# Designing a minibinder for a tetratricopeptide repeat protein

How can a small binder grip a surface where greasy side chains lie among charges and exposed backbone? This mostly helical site on a tetratricopeptide repeat protein poses that problem: covering nonpolar groups is favorable, but polar groups that lose their water need new partners.

Target sequence: MKTDPNNDIVKLCAQGMNLEGEGKNEEALKLFQQAWNLATNAKEKFIAAHYVARQQKNVSDKLKWDETALNLALEINEDDIKGTYPSLYLNIGKCYEDLNDLDKAKKHYQLALSYTGFLSNDGYGEMIKSGIENGINRVTE

Starting binder, 67 residues: MVIINGGEYLKLIKPEAFKRILEQNGLKVKSVEIDGEIMTVTLYEEPTIEEKKLVMYLFSEMVFAEP

Here is the predicted structure of the unmutated complex.
């Protein structure tokens, strides 16, 4: 996905990311929520939702935000956003696994696997593929 | 070392914040330096292939952007 470093939502999320690195997670969440509230289009909302989900301590809340991010990504009709589908489905699968809904966990991991063709052939793509395979193995049998 | 071409997006990133993120994920980081559009991550020892993948993974997940 291509983002504009001059976009105000992208800047807020980057500020929040720097706060995460500093261990200031409550402050980071406030900036991510502000970014979500100020977002004016699907792409900006998608970016903000990803960061809000990362800061959720409750798995059910994280799941709701991850599903929000997935639904926004599916509505954005751009080829470069499809590279995010495997990690989006992987994250949702992990949430369902943590909630002990193994059927939905397996379904989402299998959806993630079906989209791995959009991943880059690099260390990021390999880490995502490995996470999907491990998730399938944990919830199968 | 691990060299990352992050483009103009790197102007938004504090090197010390990313260094702490890497350390939180088990990497023994000597330095994170940003010079223009290039980020250089130096570990105390030569990074393994898996450590290089983890650095790239954490960058891609944290930045959630492509230059």
């Amino acid at each position: 996905m291509k983002t504009d470093p001059n976009n105000d939502i992208v800047k807020l999320c980057a500020q929040g990311m720097n706060l995460e690195g500093e261990g200031k997670n409550e402050e980071a969440l406030k900036l991510f929520q502000q970014a979500w509230n100020l977002a004016t289009n699907a792409k900006e909302k998608f970016i903000a939702a990803h960061y809000v989900a990362r800061q959720q301590k409750n798995v059910s809340d994280k799941l709701k935000w991850d599903e929000t991010a997935l639904n926004l990504a599916l509505e954005i009709n751009e080829d470069d956003i499809k590279g995010t589908y495997p990690s989006l489905y992987l994250n949702i699968g992990k949430c369902y696994e943590d909630l002990n809904d193994l059927d939905k966990a397996k379904k989402h991991y299998q959806l993630a696997l079906s989209y791995t063709g959009f991943l880059s052939n690099d260390g990021y793509g390999e880490m995502i593929k490995s996470g999907i395979e491990n998730g399938i193995n944990r919830v199968t049998e | 070392m691990v060299i990352i071409n992050g483009g103009e997006y790197l102007k938004l990133i504090k090197p010390e914040a990313f260094k702490r993120i890497l350390e939180q994920n088990g990497l023994k980081v000597k330095s994170v330096e940003i010079d223009g559009e290039i980020m250089t991550v130096t570990l105390y020892e030569e990074p393994t292939i898996e450590e290089k993948k983890l650095v790239m993974y954490l960058f891609s997940e944290m930045v959630f952007a492509e230059p």

All structures here are predicted, and the binding outcomes are computed from their interfaces rather than measured. Each trial makes a mutation in the template, the best design so far, which is initially the starting binder.

## Trial 1: E8→W

Binder E8, in helix 1, only grazes target P5. What happens when a bulky tryptophan takes its place?

Result: The mutation is predicted to destabilize the complex greatly, and the template stays. The variant has no reliable modelled pose, so contacts cannot explain the loss.

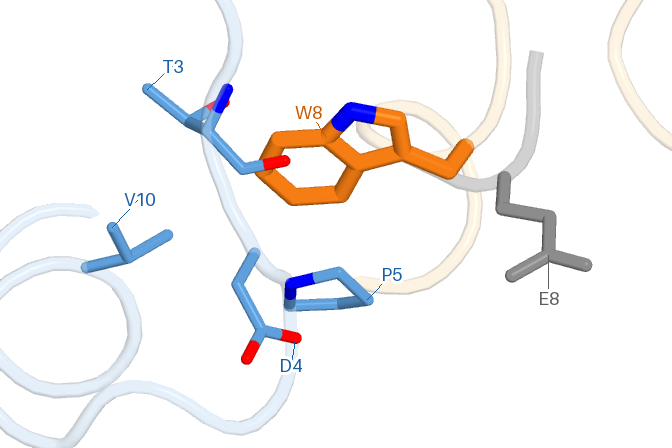
E8→W near target T3, P5 and V10, with the old side chain gray, the new one orange and target residues blue. In every panel, a dashed line is a polar contact in that particular model; the description keeps to bonds found in a majority of the models.

## Trial 2: I13→E

Binder I13, in the loop after helix 1, rests against target M17. How does glutamate fare here?

Result: A large predicted loss leaves I13 in place. The binder can no longer be positioned with confidence. A negative charge may be a poor neighbor for the nonpolar methionine.

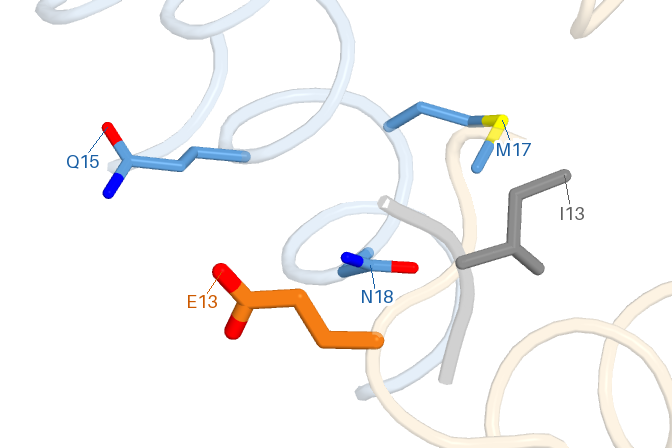
I13→E, drawn in the template's pose, with target Q15, M17 and N18.

## Trial 3: L12→K

In helix 1, binder L12 nestles among target P5, K11 and A14, while its backbone hydrogen-bonds to target N18. What does lysine do?

Result: Lysine is predicted to destabilize the complex severely and is dropped. No dependable pose emerges. The mutation plausibly forces a charge into a nonpolar contact, close to the target's own positive K11.

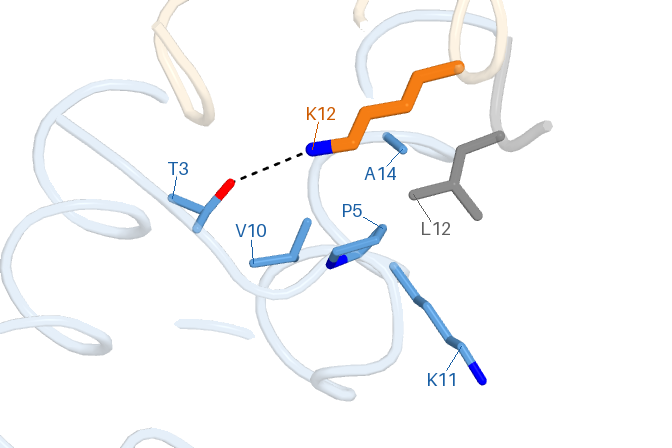
L12→K among target P5, V10, K11 and A14.

## Trial 4: R20→M

Binder R20, in helix 2, lies against target G21 and E22. What follows from swapping it for uncharged methionine?

Result: Predicted stability is about the same, so R20 stays. Methionine touches the same residues. Binder Q24 gains a hydrogen bond to the target G21 backbone, while binder A17 loses contact with that glycine. The charge at position 20 appears dispensable.

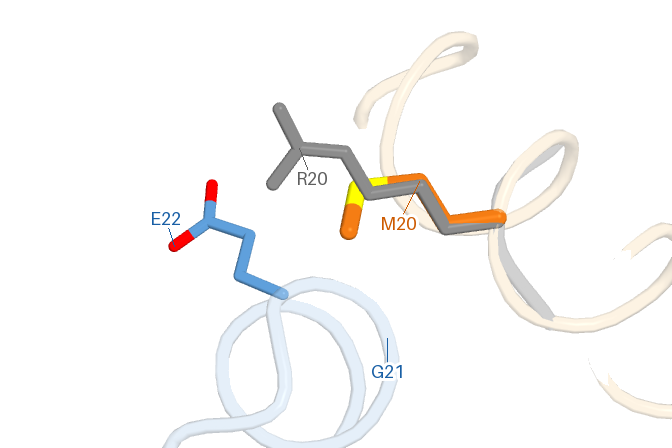
R20→M beside target G21 and E22.

## Trial 5: I13→R

Arginine now replaces binder I13, the loop residue touching target M17. How does the complex respond to a positive charge here?

Result: The prediction is essentially unchanged, and the template keeps I13. Arginine maintains the M17 contact, although binder E61 loses its interactions with target Y124 and binder F64 leaves target F46. Arginine's longer stem may supply nonpolar contact while holding its charge farther away than glutamate can.

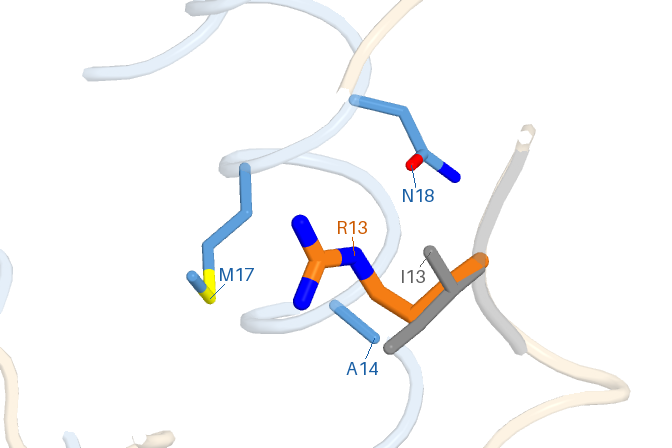
I13→R with target A14, M17 and N18.

## Trial 6: E8→R

Binder E8 makes only glancing contact with target P5. What is the effect of reversing its charge?

Result: The predicted loss is large, with no trustworthy pose, and E8 remains. Since tryptophan also fares badly, glutamate may matter for helix 1 or its charge balance, but its slight contact does not reveal how.

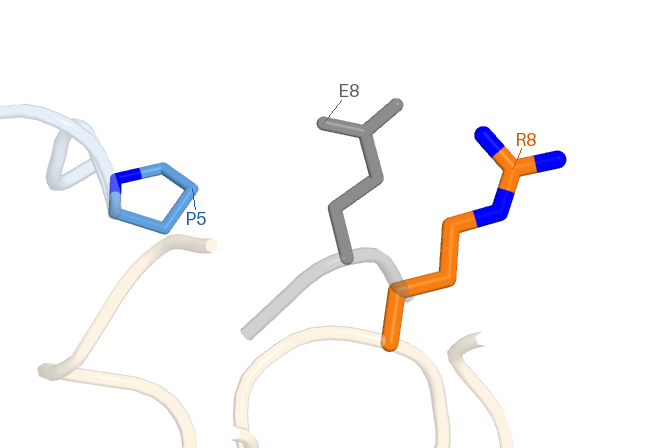
R8 from E8→R, drawn in the template's pose, near target P5.

## Trial 7: K14→G

Binder loop residue K14 forms a salt bridge with target E22, leans on target N18 and bonds to it through the backbone. What happens without the side chain?

Result: Glycine is predicted to destabilize the complex strongly and is not kept. The backbone hydrogen bond survives, but the salt bridge and N18 packing vanish, and binder A17 loses target G21. Both the missing contacts and a floppier loop could contribute.

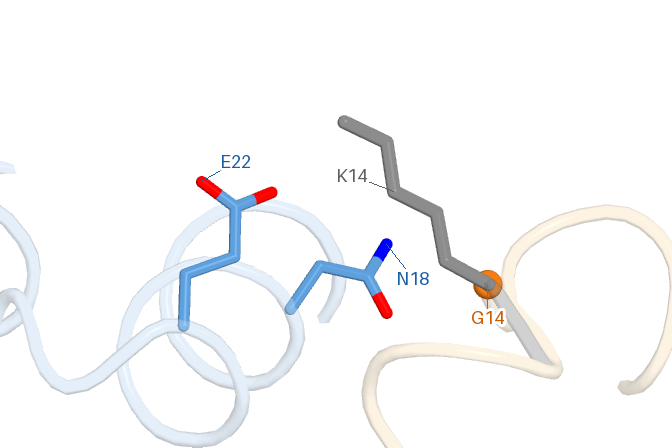
K14→G with target N18 and E22.

## Trial 8: Y9→D

Binder Y9, in helix 1, sits against target V10. How does a small, acidic aspartate compare?

Result: Aspartate brings a large predicted loss, so Y9 stays. It hydrogen-bonds to target T3 but gives up V10. The new bond probably cannot repay the loss of the ring's broad surface.

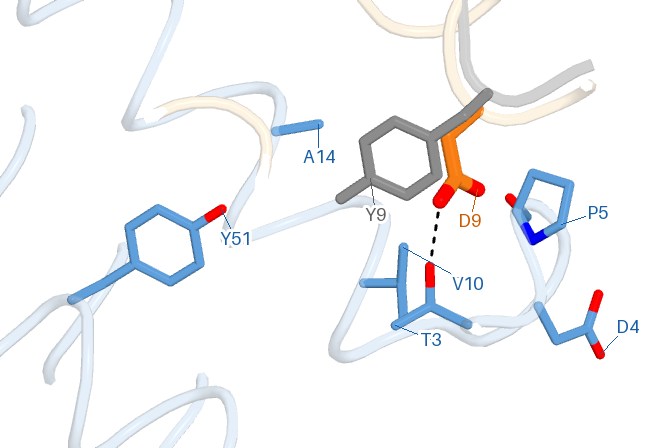
Y9→D near target T3, P5, V10 and Y51.

## Trial 9: Q24→R

In helix 2, binder Q24 scarcely reaches target E20 and G21. What changes with arginine?

Result: The mutation is predicted to stabilize the complex, and R24 enters the template. It lies against target G21 and hydrogen-bonds to the backbone of E20 and G21. Carbonyls near a helix end often lack partners, and arginine likely has the reach and donor groups to satisfy them.

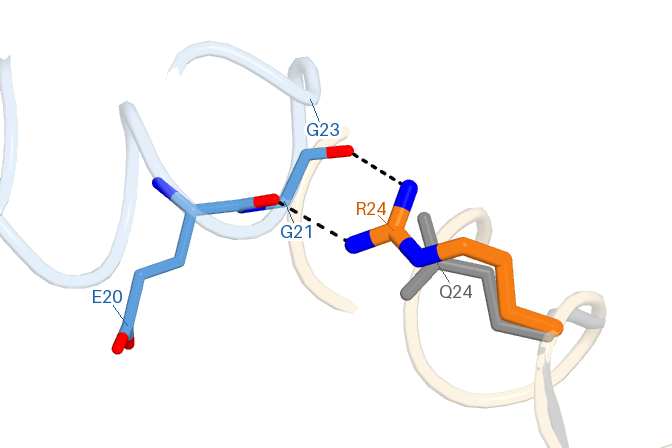
Q24→R beside target E20, G21 and G23.

## Trial 10: L12→F

Binder L12 contacts target P5, K11 and A14. How does phenylalanine, also nonpolar but larger, fare in this space?

Result: The swap is predicted to be roughly neutral, and L12 is retained. Phenylalanine keeps target P5, K11 and the backbone bond to N18, but loses A14. Set beside the lysine result, this suggests that nonpolar character matters more than exact shape.

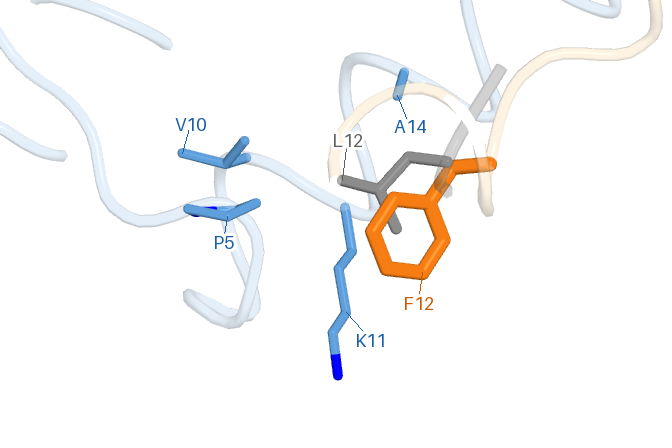
L12→F among target P5, V10, K11 and A14.

## Trial 11: R24→H

Binder R24 bonds to the backbone of target E20 and G21. What happens with histidine, another possible hydrogen-bond donor?

Result: Histidine is predicted to destabilize the complex, so R24 stays. It makes no persistent target contact, probably because it is too short to span the gap.

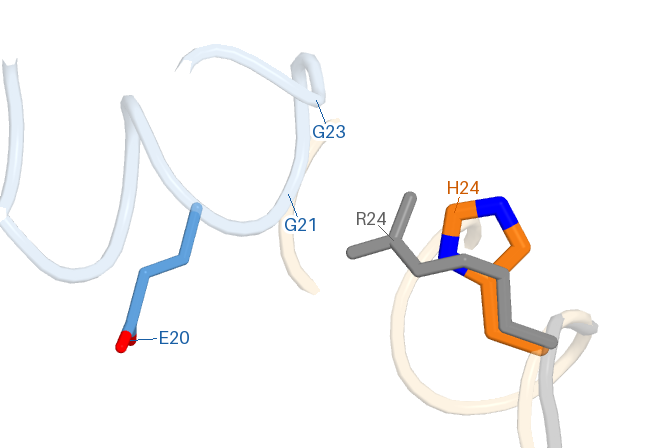
R24→H near target E20, G21 and G23.

## Trial 12: R20→T

In the current template, binder R20 touches target G21. What does a short, branched threonine do here?

Result: This is a predicted loss, and R20 remains. Threonine still touches target G21, but binder R24 no longer rests against it. Given the earlier tolerance of methionine, the likelier cause is threonine's shorter reach or weaker helix preference, rather than the missing charge.

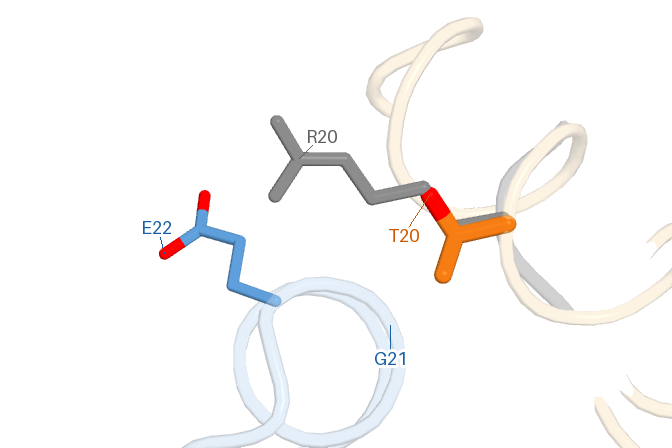
R20→T with target G21 and E22.

## Trial 13: M62→W

Binder M62, in helix 3, meets target M17 and makes a backbone hydrogen bond to target Y51. How does tryptophan compare?

Result: Predicted stability hardly moves, and M62 stays. Tryptophan keeps those contacts, bonds to the backbone of target M17 and uses its own backbone to bond to target R54. Binder V63 gains target M17, and binder F64 trades target I47 for T84. However, packing is lost between binder R24 and target G21, and between binder K53 and target M127. The changes seem to cancel.

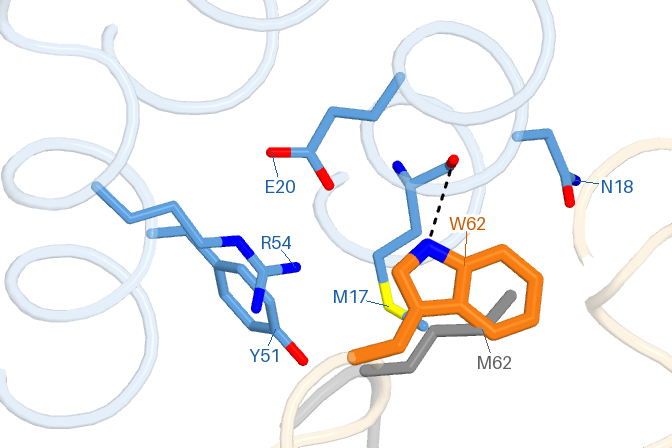
M62→W near target M17, Y51 and R54.

## Trial 14: E61→W

The backbone of binder E61, in helix 3, now hydrogen-bonds to target H50 and R54. What follows when its side chain becomes tryptophan?

Result: A large predicted loss keeps E61 in the template. Tryptophan lies against target R54 and retains the backbone bond to it, but the H50 bond disappears. An acidic side chain probably suits the neighborhood of this arginine better than a bulky ring.

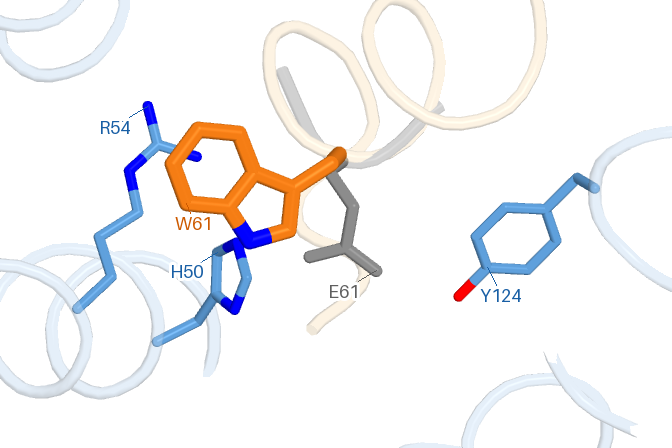
E61→W with target H50, R54 and Y124.

## Trial 15: K53→R

Binder K53, in helix 3, runs along target G123, E126 and M127, forming a salt bridge with E126. What is the effect of arginine, which carries the same charge?

Result: The mutation is predicted to destabilize the complex, and K53 stays. The binder shifts, with arginine touching target M127 and G131 and no longer pairing with E126. Binder Y9 and I13 gain target A14, and Y9 bonds to target Y51. Meanwhile, binder K14 loses its salt bridge, and binder R24 and Y57 lose their packing against target G21 and Y124, respectively. Lysine's slimmer tip may help the whole interface stay aligned.

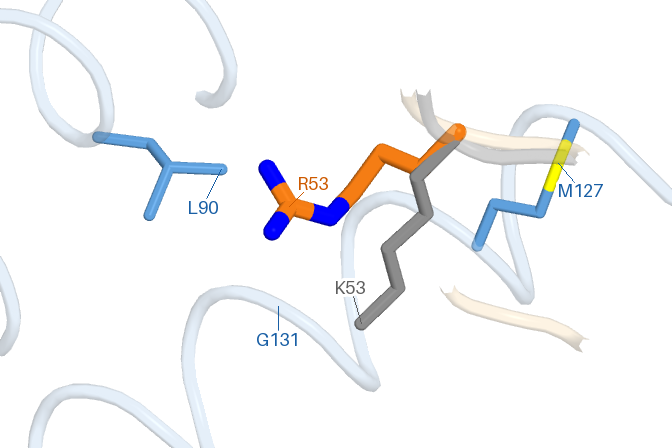
K53→R, with the binders superimposed, near target L90, M127 and G131.

## Trial 16: A65→G

Binder A65, in the loop after helix 3, just brushes target M1. What does removing its methyl group do?

Result: Glycine gives a predicted gain and joins the template. It only skims target M1 and T3, but neighboring binder F64 gains a backbone hydrogen bond to T3. Glycine's conformational freedom may let the loop settle against the target's N-terminal segment.

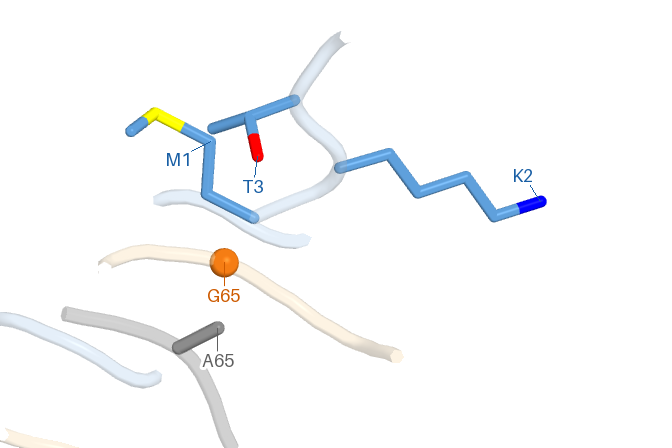
A65→G beside target M1, K2 and T3.

## Trial 17: Y9→W

In this template, binder Y9 touches target T3 and P5 and hydrogen-bonds to the side chain and backbone of T3. How does a larger aromatic residue fare?

Result: Tryptophan is predicted to destabilize the complex greatly, so Y9 remains. It contacts target T3 and V10 without the hydrogen bonds. Binder E8 loses target P5, and binder E61 exchanges its salt bridge with target R54 and backbone bond to target Y51 for a backbone bond to R54. New contacts from binder A17 to target G21 and binder M62 to target Y51 apparently do not compensate. Since aspartate also fares badly, tyrosine's combination of ring and hydroxyl seems important.

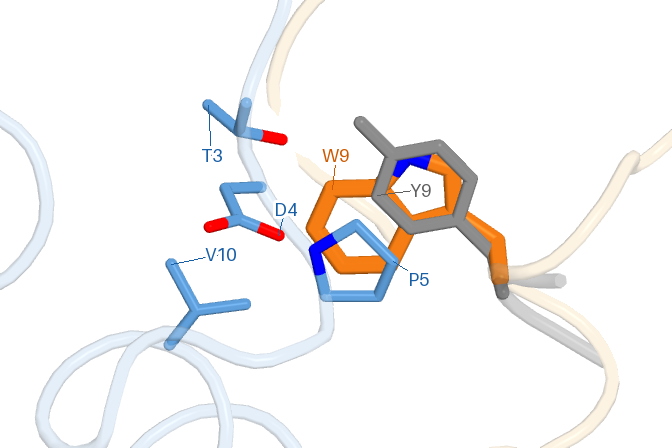
Y9→W near target T3, P5 and V10.

## What this target wants from a binder

The best design is Q24→R/A65→G, a large predicted gain over the start, with a confidently modelled interface.

Final sequence: MVIINGGEYLKLIKPEAFKRILERNGLKVKSVEIDGEIMTVTLYEEPTIEEKKLVMYLFSEMVFGEP

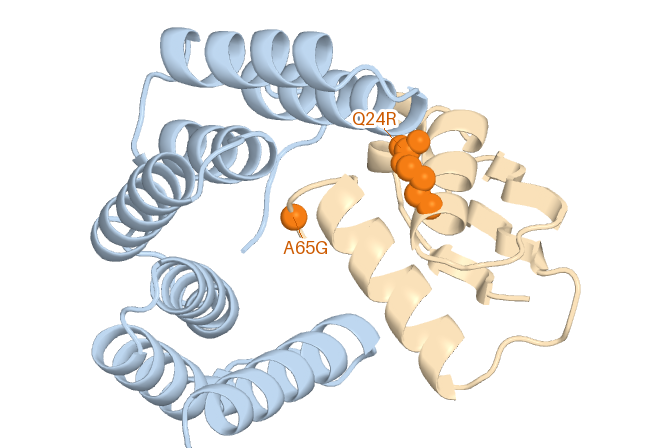
The final complex, with the target pale blue, the binder pale orange and the Q24→R/A65→G sites as orange spheres.

In and after binder helix 1, the predictions favor tyrosine at 9 for target T3 and P5, a nonpolar residue at 12, and lysine at 14 for target N18 and E22. They also favor keeping binder E8, for unclear reasons. In helix 2, they favor a long, helix-friendly residue at 20 and arginine at 24 to reach the backbone of target E20 and G21.

In helix 3, the preferred charge pairs join binder K53 to target E126 and binder E61 to target R54, followed by glycine at loop position 65. Binder Y57 covers target Y124 and M127, and binder F64 lies among target F46, I47, H50 and Y51, although no trial tests either position.

The predictions argue against tryptophan at binder positions 8, 9 and 61, acids at 9 and 13, lysine at 12, arginine at 8 and 53, and short side chains at 14, 20 and 24. Extra bulk at 12 or 62 brings no clear predicted benefit.